# Minibinder variants against a DUF4314 protein

The target was a DUF4314 domain-containing protein from Bacillota.

Target sequence: MNIIHPEILKSLKNYYTPGTRVVLVMMNDPYTKLQPGAKGTVTGVDDMGTIHVSWDSGSSLGVAYGEDSCKKIEE

Starting binder: SEIKEDKKKLAEFKAAEKAGDKEGAMKVLMRFLKNNPDERKRFTIYIELAEHYKNDPKVMKALVSSIADMMQKAIERKKAAEAAAKKHHHQ

Co-folded model of the target and the binder:
């Protein structure tokens, strides 16, 4: 459960701040309609290292540190 | 073998980490990912954080350690996939 290094957790929270725009790179969820390239807005990072995203499609599926990946978009 | 080369890259990565050679460690990672394209996407967040926090020793130490763990897991996934492929091919 608490397997994320505290320094990495702090770094995630300070890098993926609420309002940050991201693009989905990889999602390890066979039931999602989200595809790589989907864009969204970060709403927060929880204490387990999950990056919560409000995807433009309407989904709120999180990006789990260590399992999924996203990239910050330059706009 | 590919697995033996992958383990060599992991050892080189850890050696660079121990020496404090952050740039060298990241170069080893890039060579590892060239040989492991299916794993490249899993490292995106780590690479972004490393680029952003390159001058923060505490963050970089934690990231490099986490990257080493991820490289080990990538090797284990490839090894398992090769074993499954041989079983399927034989069957």
């Amino acid at each position: 459960m608490n397997i994320i290094h505290p320094e990495i957790l702090k770094s995630l929270k300070n890098y993926y701040t609420p309002g940050t725009r991201v693009v989905l790179v990889m999602m390890n969820d066979p039931y999602t309609k989200l595809q790589p390239g989907a864009k969204g807005t970060v709403t927060g990072v929880d204490d387990m290292g999950t990056i919560h995203v409000s995807w433009d499609s309407g989904s709120s599926l999180g990006v789990a540190y260590g399992e999924d990946s996203c990239k910050k978009i330059e706009e | 073998s590919e697995i033996k080369e992958d383990k060599k890259k992991l050892a080189e990565f850890k050696a660079a980490e121990k020496a404090g050679d952050k740039e060298g460690a990241m170069k080893v990672l890039m060579r590892f990912l060239k040989n492991n394209p299916d794993e490249r996407k899993r490292f995106t967040i780590y690479i972004e954080l490393a680029e952003h926090y390159k001058n923060d020793p505490k963050v970089m130490k934690a990231l490099v350690s986490s990257i080493a763990d991820m490289m080990q897991k990538a090797i284990e996934r490839k090894k398992a996939a090769e074993a499954a492929a041989k079983k399927h091919h034989h069957q």

All structures and binding outcomes here were computed, and none was tested by experiment.

1. E48Y replaced a glutamate in binder helix 3 that touched target Y15 and K71 and hydrogen-bonded to Y16 and the K72 backbone. Relative to the incumbent, the starting design, the edit was predicted to strongly disfavor complex formation. No reliable binding pose emerged, perhaps because a bulky, neutral ring could not replace an acid beside target K71.

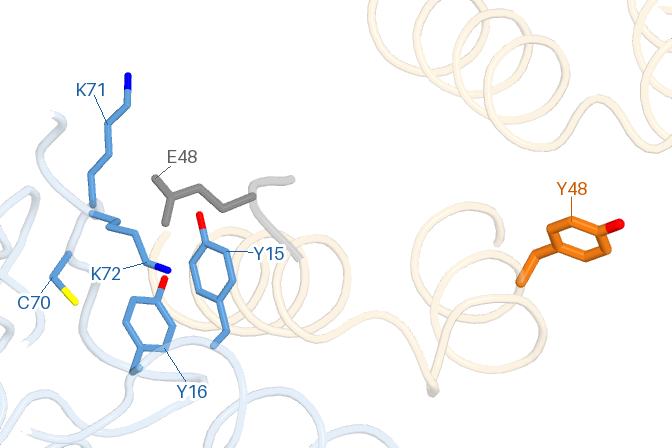
E48Y laid onto the incumbent's pose, with the old side chain gray, the new one orange, and target Y15, Y16, K71 and K72 blue. Only one of the repeated predictions is pictured each time, with dashes for its possible hydrogen bonds; the text goes by what most predictions agree on, which may be fewer bonds.

2. H52Y changed a helix 3 residue that rested against target Y15. Predicted affinity was about the same, and the edit was not kept. Tyrosine still met Y15, to which binder E48 gained a hydrogen bond, so either aromatic ring seemed to serve.

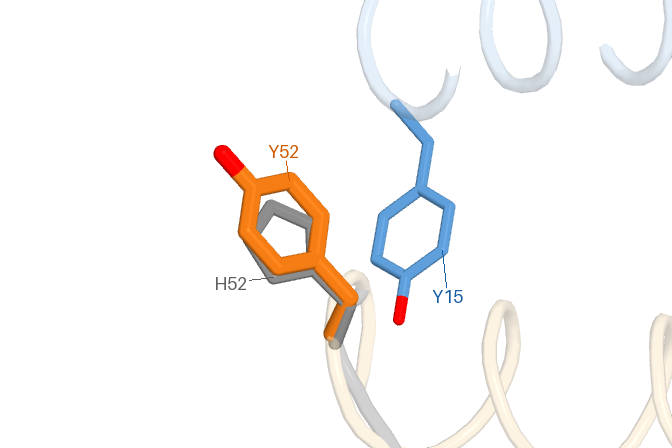
H52Y beside target Y15.

3. L63I altered a leucine in binder helix 4 that touched target I8. The variant was predicted to associate less readily than the incumbent. Isoleucine also reached I8, so the contacts did not explain the loss.

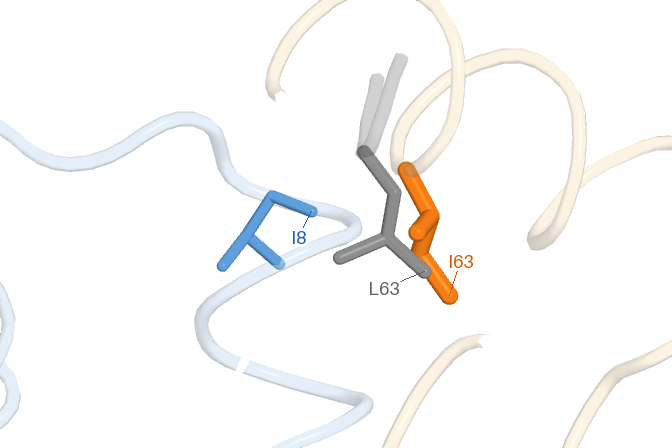
L63I beside target I8.

4. I45Y enlarged a helix 3 residue that lay against target Y16 and S69. Computed affinity was far lower than the incumbent's. The binder could not be placed with confidence, suggesting that the site had too little room for tyrosine.

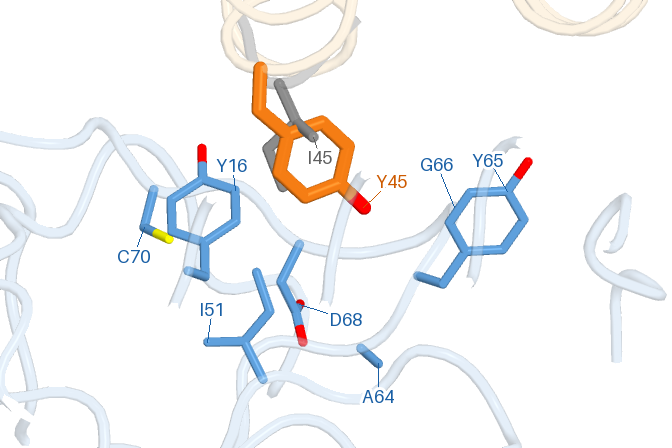
I45Y among target residues including Y16, I51, Y65 and C70.

5. H52L put leucine in place of the histidine on target Y15. This variant was predicted to underperform the incumbent by a wide margin. Leucine still touched Y15, but binder Y53 lost its hydrogen bond to the target S11 backbone. A flat ring at position 52 may have helped seat this part of the helix.

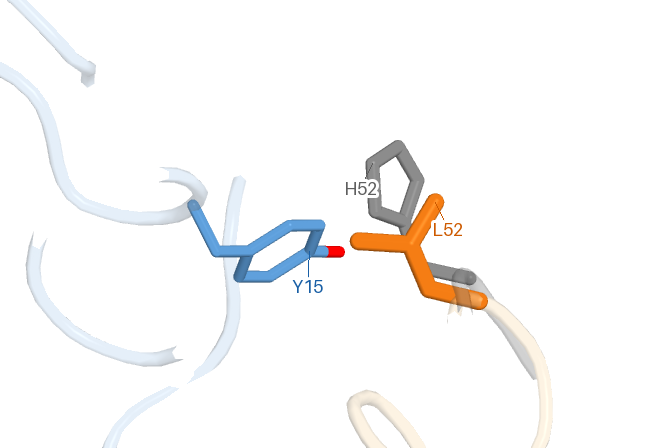
H52L beside target Y15.

6. E48K reversed the charge of the glutamate that contacted target Y15, Y16, K71 and K72. The edit sharply decreased predicted affinity. No dependable complex was modelled, plausibly because the new lysine repelled target K71 and could not accept the glutamate's hydrogen bonds.

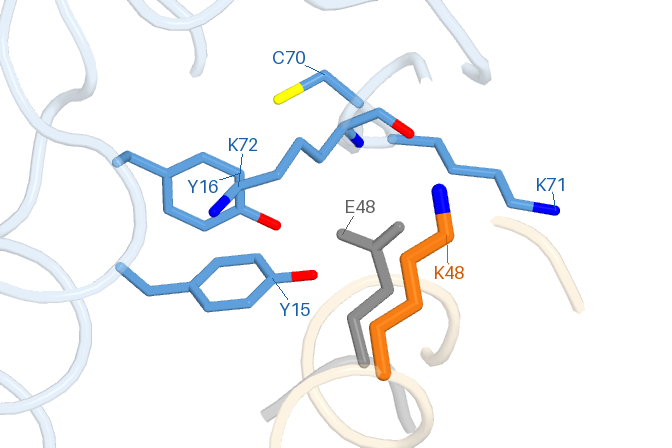
E48K laid onto the incumbent's pose, near target Y15, Y16, K71 and K72.

7. L63F substituted an aromatic ring for the leucine on target I8. In the prediction, it disfavored complex formation. Phenylalanine touched both I8 and target S11, while binder L49 lost its contact with S11, so the larger side chain may have crowded its neighbor.

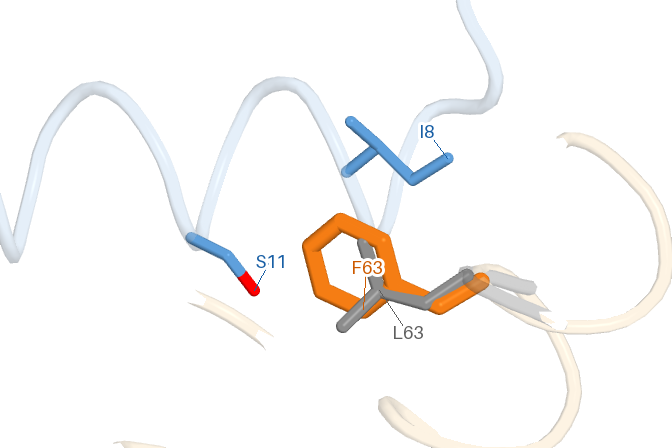
L63F with target I8 and S11.

8. E48W replaced the glutamate that lay beside target K71 and hydrogen-bonded to Y16 and the K72 backbone. Modelled affinity was far below the incumbent's. The variant had no convincing pose, and as with tyrosine, added bulk and lost negative charge were the likely causes.

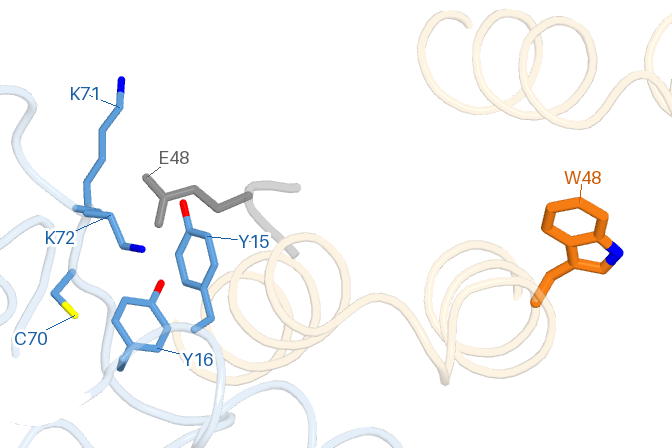
E48W laid onto the incumbent's pose, near target Y15, Y16, K71 and K72.

9. K41T changed a helix 3 lysine that touched target V25 and M26 and hydrogen-bonded through its own backbone to S69. The variant was expected to associate far less readily. Its placement was uncertain; threonine, which branches close to the main chain, may have disturbed the geometry of that bond.

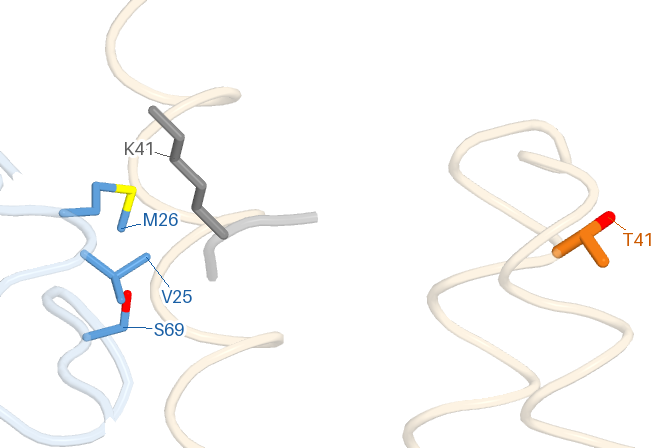
K41T laid onto the incumbent's pose, near target V25, M26 and S69.

10. L49P replaced a leucine within helix 3 that nestled against target S11, L12 and Y15. It fell far short of the incumbent in predicted binding. No trustworthy pose remained, probably because proline both shrank a hydrophobic contact and interrupted the helix's backbone hydrogen bonding.

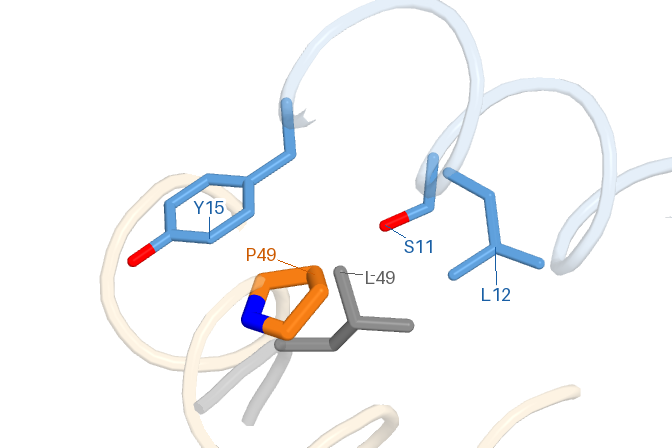
L49P with target S11, L12 and Y15.

11. E48D shortened the glutamate that touched target Y15 and K71 and bonded to Y16 and the K72 backbone. The edit increased predicted affinity, and this variant became the incumbent. Aspartate gave up those hydrogen bonds, stayed against Y15 and formed a salt bridge with K71. The shorter acid apparently placed its charge better for pairing with the lysine.

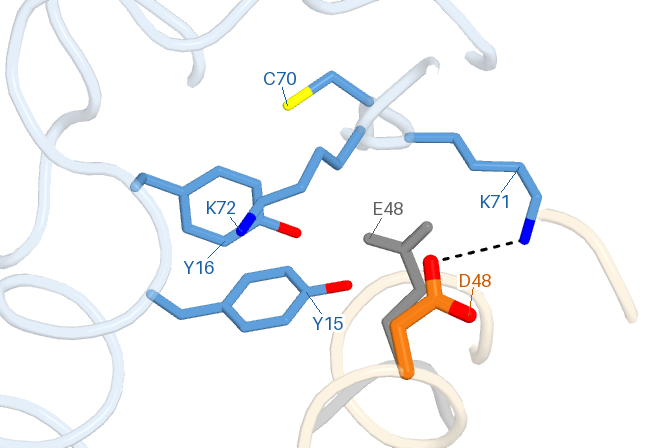
E48D with target Y15, Y16, K71 and K72.

12. I45T, made with D48 in place, changed the isoleucine on target Y16 and S69. It was predicted to strongly disfavor complex formation. Threonine kept Y16, lost S69 and hydrogen-bonded to the target C70 backbone. That bond seemingly could not make up for losing isoleucine's close, nonpolar fit.

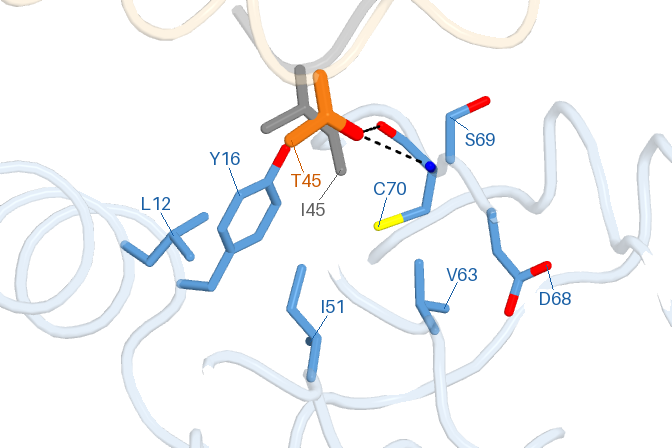
I45T among target residues including Y16, S69 and C70.

13. K41P replaced the lysine that met target V25 and M26 and bonded through its backbone to S69. Predicted affinity was similar to the incumbent's, and lysine was retained. Proline preserved all these contacts, suggesting that backbone geometry mattered more here than charge.

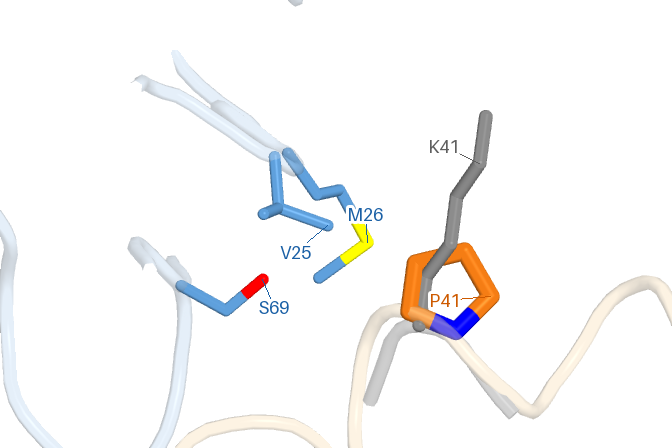
K41P with target V25, M26 and S69.

14. E2N altered a residue in binder helix 1 that had no persistent contact with the target. The variant was predicted to associate about as readily as the incumbent and was not carried forward. Asparagine likewise stayed off the interface, which probably explained the indifference.

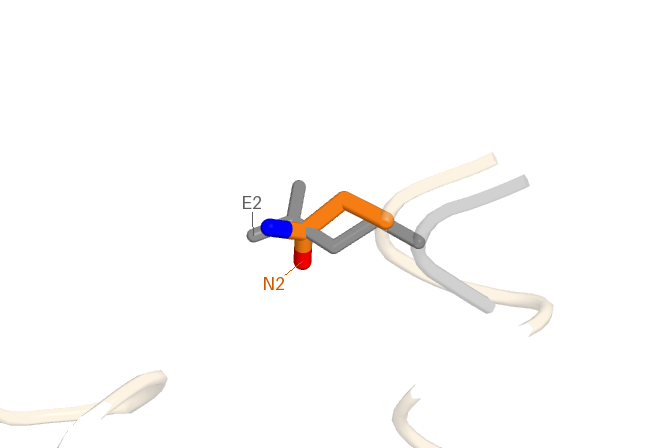
E2N, with no target residue close enough to draw.

15. Y46Q replaced a helix 3 tyrosine that, in the incumbent, leaned on target Y65 and hydrogen-bonded to it. Computed affinity was higher, making this variant, with both D48 and Q46, the incumbent. Glutamine touched Y65 without the hydrogen bond. Binder I45 and S66 gained contact with Y65, and binder R42 bonded to the target E67 backbone, while binder L63 left target I8. Removing the ring may have let the binder settle more closely around this target loop.

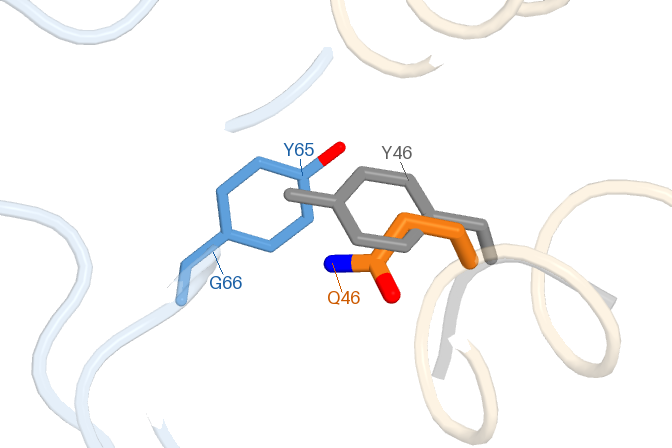
Y46Q with target Y65 and G66.

16. S66T added a methyl group to a helix 4 serine that touched and hydrogen-bonded to target Y65. The variant underperformed the incumbent in predicted binding. Threonine kept the contact but not the bond. Binder R42 lost its bond to target E67 and binder V59 left target S11, while binder L63 returned to target I8. The extra bulk may have partly undone the fit around Y65.

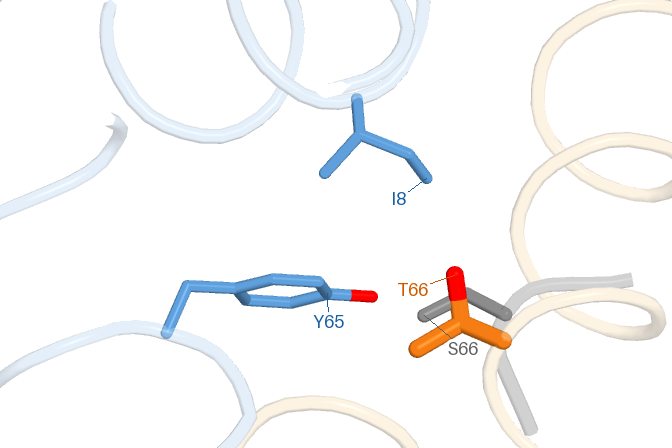
S66T with target I8 and Y65.

17. D48T removed the aspartate that formed a salt bridge with target K71. The edit decreased predicted affinity. Threonine lay against target Y15 instead, and binder I45 lost target Y16. New contacts from binder T44 to target V25 and binder L63 to target I8 apparently did not compensate for the missing charge pair.

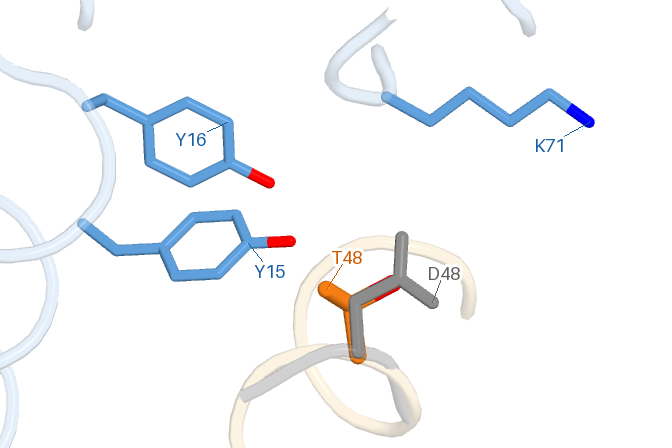
D48T with target Y15, Y16 and K71.

18. L49P was tried again, now alongside D48 and Q46, where the leucine touched target L12 and Y15. It was predicted to strongly disfavor complex formation. Again no reliable pose emerged, consistent with proline distorting the main binding helix in either background.

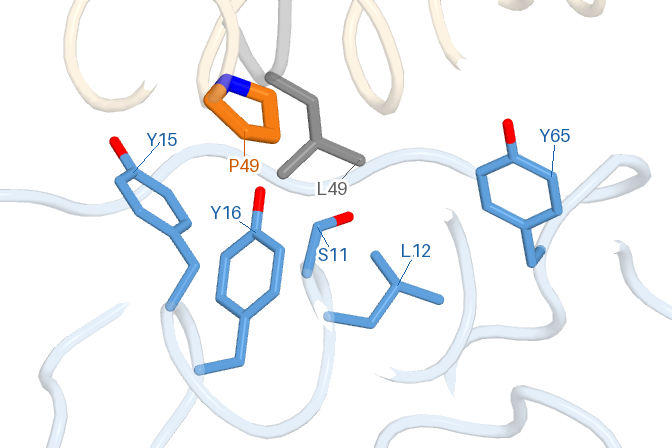
L49P with target S11, L12, Y15, Y16 and Y65.

The best design carried E48D and Y46Q. It ranked far above the start in predicted binding, and its interface was modelled with confidence.

Final binder: SEIKEDKKKLAEFKAAEKAGDKEGAMKVLMRFLKNNPDERKRFTIQIDLAEHYKNDPKVMKALVSSIADMMQKAIERKKAAEAAAKKHHHQ

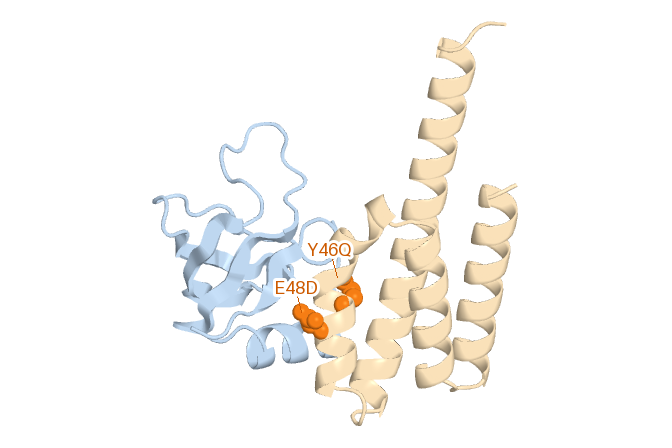
The final complex, with the target pale blue, the binder pale orange, and the side chains changed by E48D and Y46Q as orange spheres.

The predictions favored an interface carried by binder helix 3 and supported by helix 4. Its hydrophobic center was binder I45, against target Y16, Y65 and S69, and binder L49, against target L12 and Y15. Around these, the preferred binder side chains were a short acid at 48 to pair with target K71, glutamine at 46 and a small serine at 66 beside target Y65, and an aromatic ring at 52 on target Y15. Position 41 accepted lysine or proline, both of which kept the backbone bond to target S69. Leucine was preferred at 63, although it was tested only before Y46Q took it off target I8.

In the binder, the predictions argued most strongly against bulky or positive residues at 48, tyrosine or threonine at 45, proline at 49, leucine at 52 and threonine at 41. Smaller but clear penalties came with threonine at 48 or 66 and with isoleucine or phenylalanine at 63.